Q: What is the target?

A: It is a DUF2442 domain-containing protein from Gammaproteobacteria, possibly just one domain of it. The binder is a 72-residue minibinder. Every structure and outcome here comes from prediction, and no affinity has been measured.

Q: The target sequence is: MGHFIAERSLLYSQKGSSNRYELNVRINEPRLVNQGEVNFEFSPGTAACKIEFNGLPESLVEEVFGADSIQALSLATNIDPYLKRLQKEYDLYWIDGEPYFEE

The starting binder is: DIRELTALQVISFARAQGAKEGPEGFYKVLDEGLKDLGKSADELKKVIEDAKADDPEEMYEVLREYYLENEN

The predicted pose of the binder on its target:
Amino acid sequence: MGHFIAERSLLYSQKGSSNRYELNVRINEPRLVNQGEVNFEFSPGTAACKIEFNGLPESLVEEVFGADSIQALSLATNIDPYLKRLQKEYDLYWIDGEPYFEE
Amino acid sequence: DIRELTALQVISFARAQGAKEGPEGFYKVLDEGLKDLGKSADELKKVIEDAKADDPEEMYEVLREYYLENEN
Repeated sequence: MGHFIAERSLLYSQKGSSNRYELNVRINEPRLVNQGEVNFEFSPGTAACKIEFNGLPESLVEEVFGADSIQALSLATNIDPYLKRLQKEYDLYWIDGEPYFEE
Repeated sequence: DIRELTALQVISFARAQGAKEGPEGFYKVLDEGLKDLGKSADELKKVIEDAKADDPEEMYEVLREYYLENEN
């Protein structure tokens, strides 16, 4: 079970299905990127922040980078573009059952 | 152990470098990170230029939208 510092609980269904399942979007604690982690040089202080989409049939983890941990976290909180991509395969709802995106 | 970034992660990383070093830092990471994937940054640079994005935050947002909507 991963470390997370923020969460949004949603519901999803397969296209054409009335069955709804929990989708938990979790933002992990930001961390510094180590110099040897990638094949190119970058400025010290660069941070990474993972976004986990737990509950889907297949695991989905995204990761964003920032100039520092605050910037990485700020970018990670912008989850809607990733959810829009998921909407191609699923219908998404708030936990109260309302559609997540306006149709 | 060196990890291989996805293109979207390269774009996000480019934004991080750009925030510290401006657009030149953005392009440097974009070039180097995509080269690691066997890709040229030329298409993405054209997207930035066509959108007239001139700061790293805007450059990142333009490329993220382009990639998430058009690159499957």

Where do they meet?

A: The target's site includes loops carrying V38, N39, F40, F42 and S43, a strand carrying F65, and helices carrying Q71, L75, P81 and R85. The binder's opening loop and first two helices cover the loops and strand, while the target's helices meet binder R15 and helix 4. This design is the current lead, and each variant is made from the lead and compared with it.

Q: What happens with R15T, K20F, V29I and R64E?

A: The prediction is essentially unchanged. Binder T15 only grazes target Q71 and L75, where arginine packed. F20 still rests on target S43 and A67 but cannot make lysine's hydrogen bonds to the backbone of P44 and A67. I29 keeps the contact with target F40, and E64 settles against target P81. Losses and gains may cancel, and none of the mutations is kept.

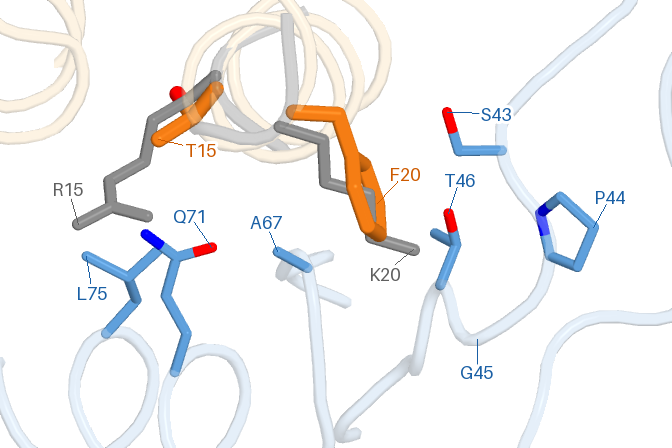
K20F and R15T near target S43, P44, A67, Q71 and L75, with old side chains gray, new ones orange and target residues blue. Here and below, any dashes link polar atoms that lie close in one sampled model; only those that persist from model to model count as bonds in the text.

Q: How about I2V in the opening loop, with A16M in helix 1?

A: That gives a large predicted loss, with no reliable placement of the binder. Binder I2 lies against target V38 and N39, and A16 against target F65 and G66. Methionine may be too bulky for a spot that close to the strand, though the two mutations are not separated.

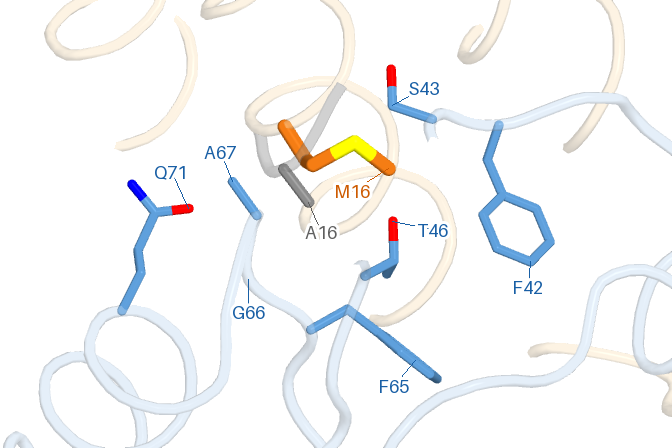
A16M with target F65, G66 and A67.

Q: And R3E, F13E, R15K and Q17N together?

A: The calculation strongly disfavors them, and the binding mode becomes uncertain. R3E puts a negative charge where arginine formed salt bridges with target E37 and E63. F13E puts another into the hydrophobic patch around target V38, F40, F42 and F65. Q17N shortens a hydrogen-bond partner of target S43, and R15K alters the side chain on target Q71 and L75. The new acids are plausible causes, but neither is isolated.

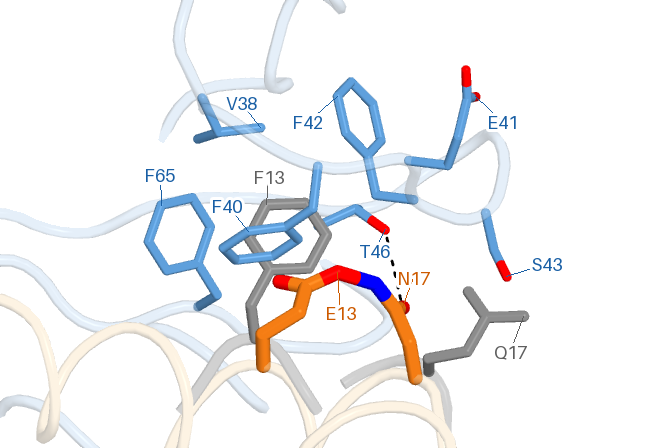
F13E and Q17N with target F40, F42, S43 and F65.

Q: What does E32N do in helix 2?

A: It leaves the prediction level. Asparagine lies against target F40 as glutamate did, suggesting that this contact does not need a negative charge.

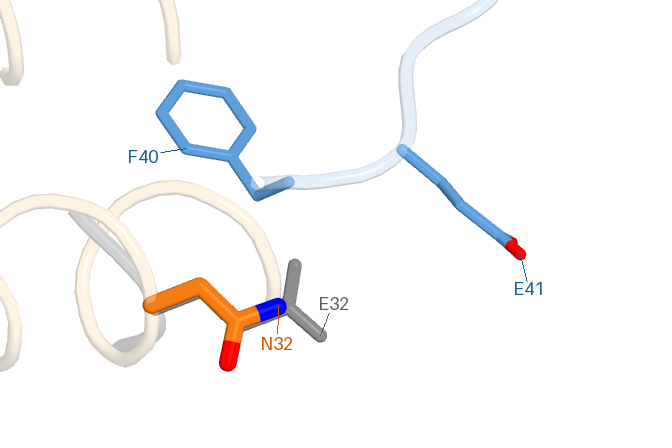
E32N with target F40 and E41.

Q: What about Q17L in helix 1?

A: It comes out behind in the prediction. Glutamine hydrogen-bonds to both the side chain and backbone of target S43. Leucine has no polar group for that and merely brushes the loop, and binder E21 loses its bond to S43 too. This spot appears to need a polar partner.

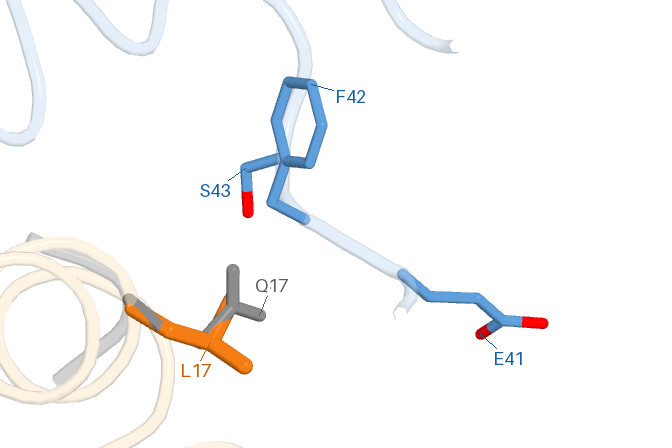
Q17L with target E41, F42 and S43.

Q: How do I2A and F13M fare?

A: They make no appreciable difference to the prediction. Binder A2 still meets target V38 and N39 despite its smaller size. M13 retains target F40, F42 and F65 but gives up phenylalanine's contacts with V33, V38 and T46. A flexible hydrophobic chain seems adequate at the center of this patch.

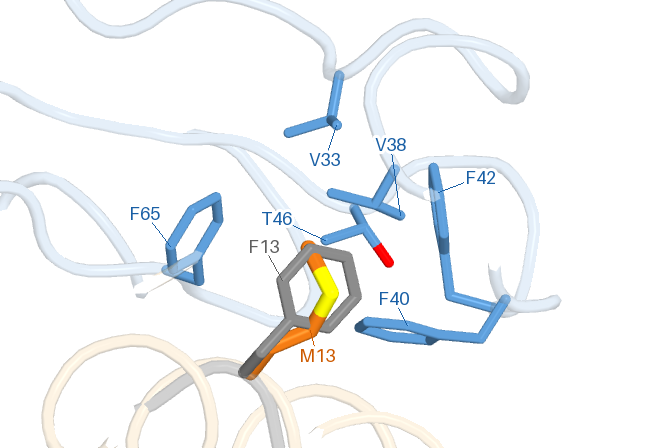
F13M with target V33, V38, F40, F42, T46 and F65.

Q: And F13M with A41S in helix 3?

A: Again the calculation shows no preference. Methionine covers the same three target phenylalanines, and binder position 41 has no lasting target contact as either residue. A few contacts with target F65, Q71 and L75 drop out elsewhere, without evident cost.

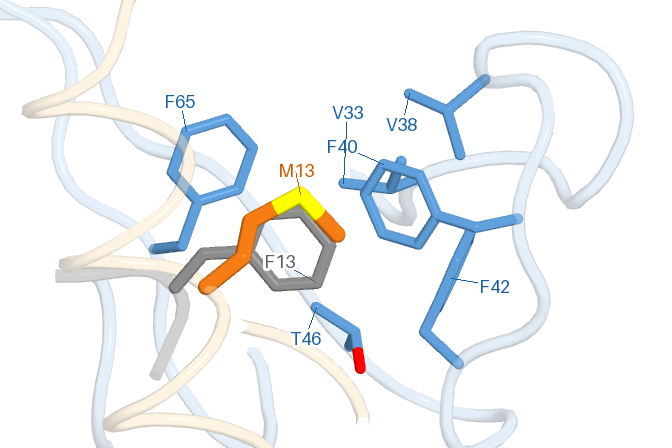
F13M with target F40, F42 and F65.

Q: What comes of D1E and A16V?

A: The result is a predicted loss, and the binder has no dependable pose. D1 scarcely reaches target G36 and E37, and glutamate preserves its charge. Valine adds a branched side chain, less suited to helices, where alanine fits against target F65 and G66. Both variants that enlarge A16 fall behind, which points to crowding, although each carries a second mutation.

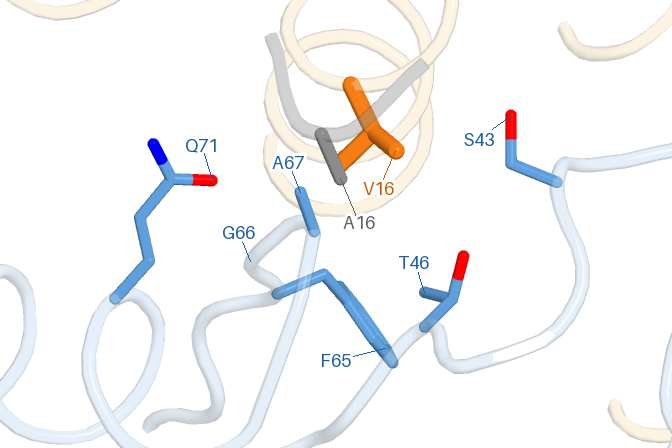
A16V with target F65, G66 and A67.

Q: What does R15N do by itself?

A: It brings a large predicted gain and becomes the current lead. Arginine packed against target Q71 and L75, whereas asparagine hardly reaches them. Farther away, binder L68 gains a backbone hydrogen bond with target K88. Removing a long, charged side chain may let the binder settle differently, but the contacts do not explain a gain this size, and the variant containing R15T shows none.

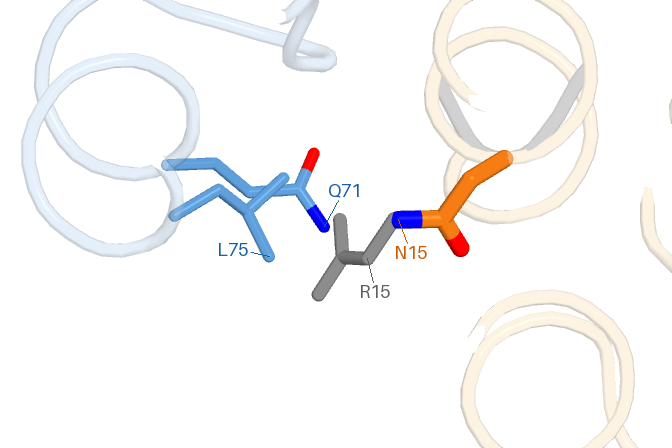
R15N with target Q71 and L75.

Q: From there, what about N15Q and E32R?

A: The pair is favored by the calculation, and both carry into the new lead. Glutamine, one carbon longer than asparagine, now hydrogen-bonds to target Q71 and the backbone of F65. Binder R32 stays on target F40 and adds a bond to the backbone of N39. Elsewhere, binder E57 meets target L75, and binder E71 forms a salt bridge with target R85. This variant alone cannot divide the credit.

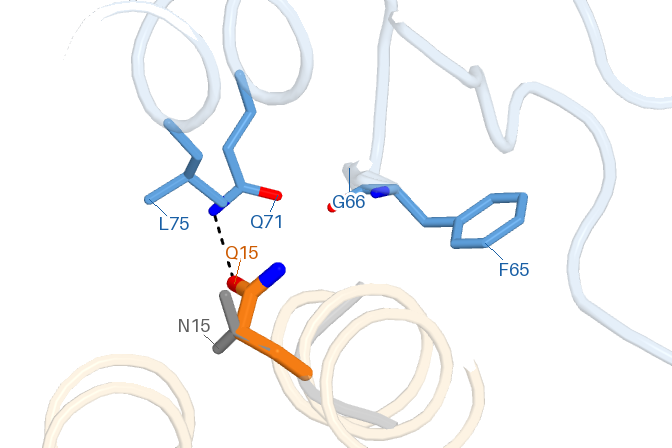
N15Q with target F65, G66, Q71 and L75.

Q: How does D36K in helix 2 compare?

A: It ties with the current lead in the prediction and is not kept. Aspartate's hydrogen bond to target N39 gives way to lysine lying against target F40. Binder R32 loses its bond to N39 as well, while helix 4 gains bonds to target N78 and the backbone of L75. The exchange appears even.

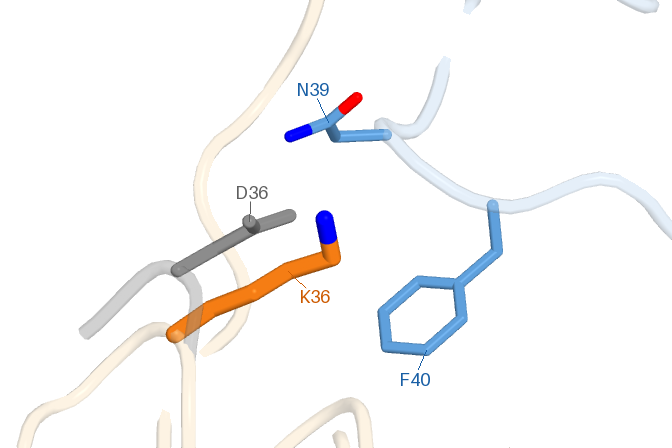
D36K with target N39 and F40.

Q: What about E21L in helix 1 and L68R in helix 4?

A: These are disfavored by the calculation. Binder E21 has only a marginal contact with target S43, and leucine has no consistent one. L68 nestles against target P81, Y82 and R85, but arginine leaves the first two and lies beside K84 and R85. Lost hydrophobic packing and neighboring positive charges make L68R the likelier cause, though that is an inference. Binder E69 also loses its backbone bond with target K88.

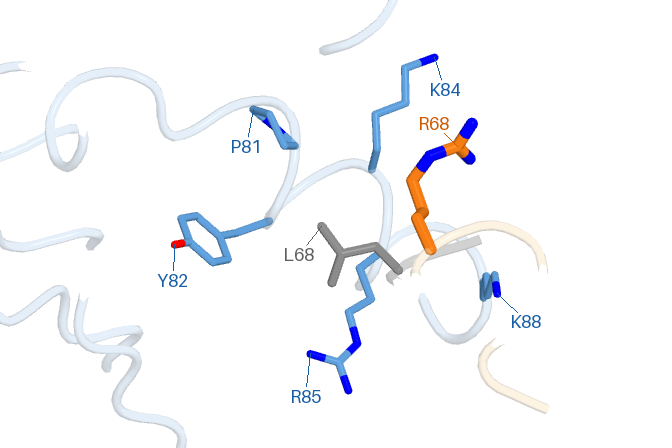
L68R with target P81, Y82, K84, R85 and K88.

Q: What does F13L do?

A: There is no clear predicted change. Leucine keeps target F40 and F65 but no longer reaches V33, F42 or T46. New contacts, including a hydrogen bond from binder Q9 to target E63, may compensate. As with methionine, the patch seems to accept a hydrophobic side chain without a ring.

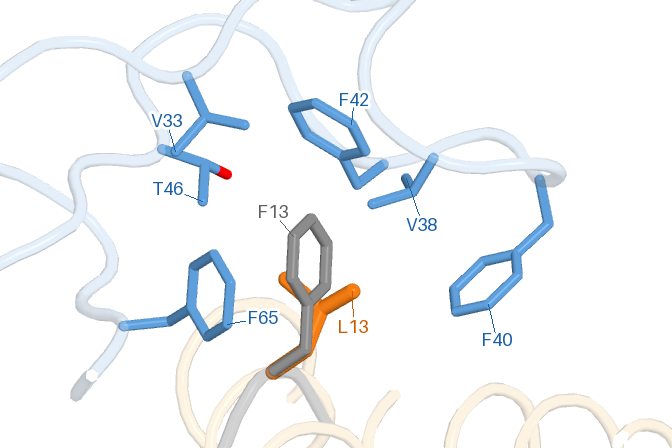
F13L with target F40, F42, T46 and F65.

Q: And F13L combined with I2F, L5G and K20P?

A: This set falls behind in the prediction. Binder F2 lies on target V38 and F65, but G5 abandons leucine's packing on V38, F40 and F65, and L13 retains only F65. P20 loses lysine's bonds to the target backbone, and proline can disrupt a helix. Binder R3 also loses its salt bridge and backbone bond with target E37. Since F13L alone is neutral, the other mutations, or their combination with it, probably account for the loss.

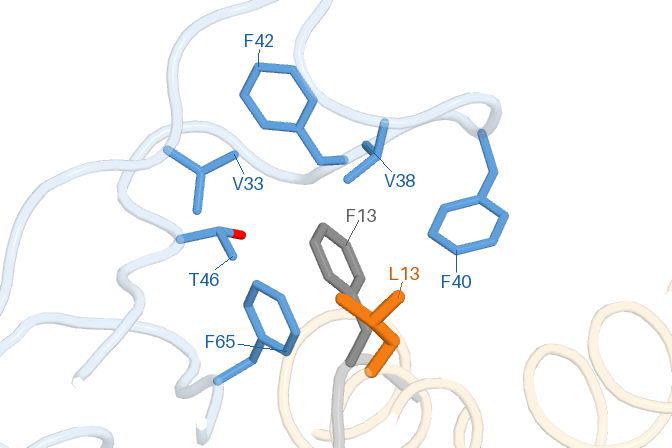
F13L with target V38, F40, F42 and F65.

Q: What happens with S12N, R32I, E57L and E71A?

A: The predicted loss is large. Binder N12 keeps serine's bond to the backbone of target F65 and adds packing on V64 and F65, while binder A16 loses contact with F65, so the extra bulk may displace helix 1. I32 stays on target F40 but cannot bond to N39. L57 only skims target L75, where glutamate packed. A71 exchanges the salt bridge with target R85 for a backbone bond. No single mutation can be blamed.

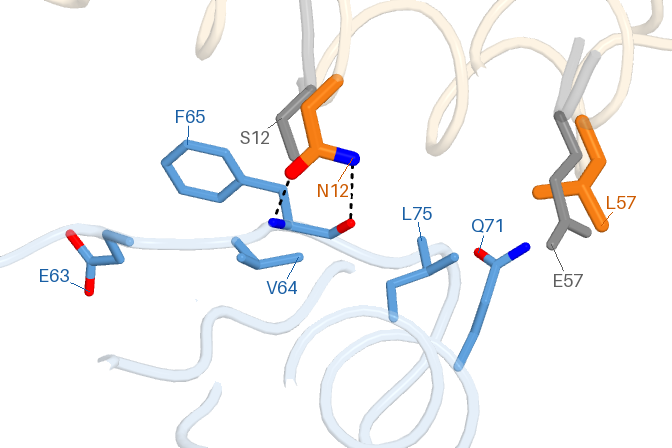
S12N and E57L with target V64, F65, Q71 and L75.

Q: How about E69N, in helix 4?

A: The prediction holds steady. Binder position 69 bonds to target K88 through the backbone, and that survives the new side chain. The salt bridge between binder E71 and target R85 disappears, suggesting that it is dispensable.

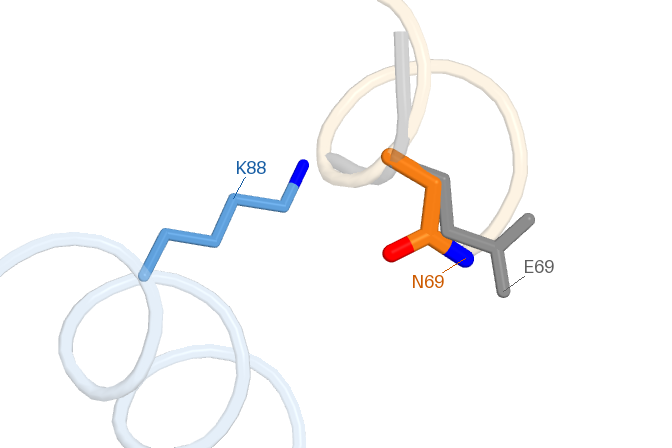
E69N with target K88.

Q: What about I2A, F13M, R32E and D36K?

A: Together they come out ahead in the prediction, and all four enter the current lead. Binder A2 keeps target V38 and N39, and M13 covers target F40, F42, T46 and F65. Position 32 returns to glutamate, still on target F40, while K36 packs on F40 and takes over arginine's bond to the backbone of N39. Binder R3 gains a backbone bond with N39 too, though binder Q15 loses its bond to target F65.

I2A with F13M, and D36K alone, are neutral in earlier variants, so the benefit may depend on the combination. E32 and K36 are one helical turn apart, where opposite charges could steady helix 2.

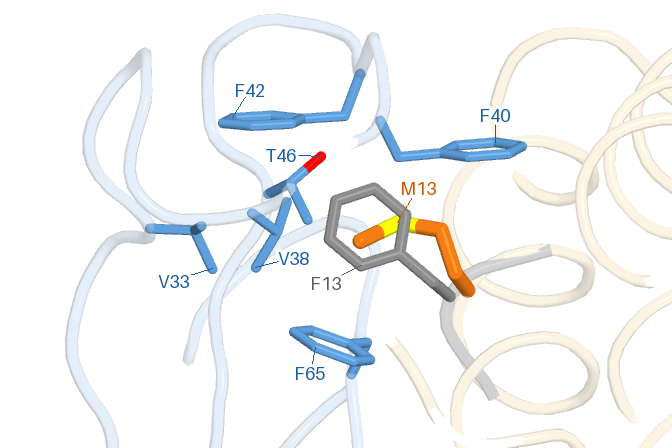
F13M with target F40, F42, T46 and F65.

Q: What does Q15N do in this setting?

A: It produces a predicted loss, so glutamine stays. Binder Q15 hydrogen-bonds to target Q71 and packs on L75, while the shorter asparagine has little contact with either. This single mutation suggests that glutamine's reach matters, and that it contributed to the earlier gain alongside E32R.

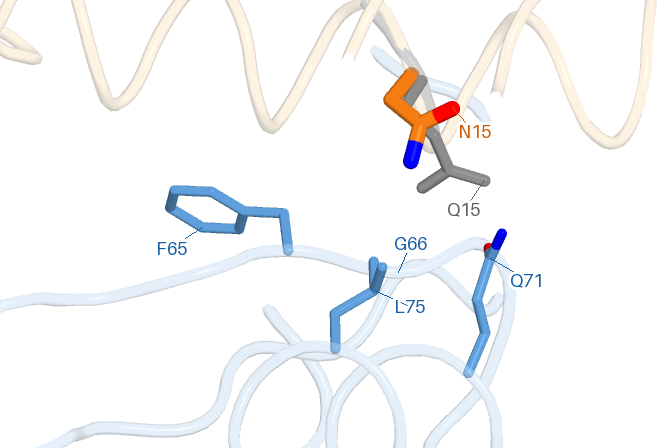
Q15N with target F65, G66, Q71 and L75.

Q: Which design is best overall?

A: It is the one carrying I2A, F13M, R15Q and D36K relative to the start. It comes out far ahead of the starting design in the prediction, with a confidently modelled interface.

Its sequence is: DARELTALQVISMAQAQGAKEGPEGFYKVLDEGLKKLGKSADELKKVIEDAKADDPEEMYEVLREYYLENEN

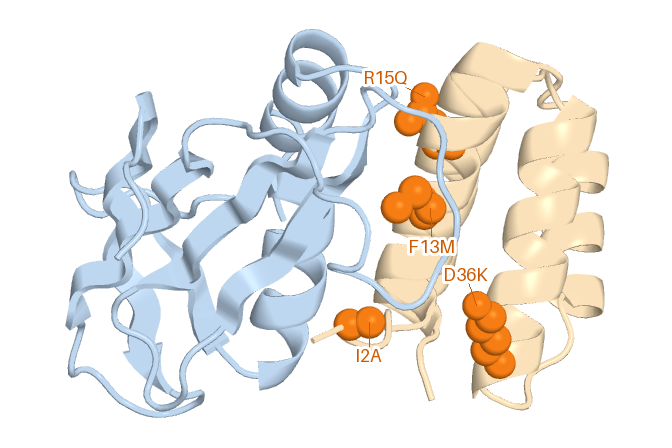
The whole final complex, with the target pale blue, the binder pale orange and side chains that differ from the start as orange spheres.

Q: What does this target want from a binder?

A: The predictions favor hydrophobic cover over target V38, F40, F42 and F65, supplied by binder L5 and by position 13, where methionine, phenylalanine or leucine serves. Around that patch they favor neutral polar side chains with enough reach: Q15 for target Q71 and Q17 for target S43. Those two have support from single mutations.

Less directly, they favor small residues at binder positions 12 and 16 against the strand, R3 beside target E37 and E63, and L68 on target P81 and Y82. The best design also pairs E32 with K36 over target F40 and uses K20 to bond to the target backbone, although a variant with K20F holds level.

The predictions argue against arginine at binder position 15 and leucine at 17. On evidence from combined mutations, they also discourage acids at 3 or 13, glycine at 5, bulk at 16, proline at 20 and a positive charge at 68.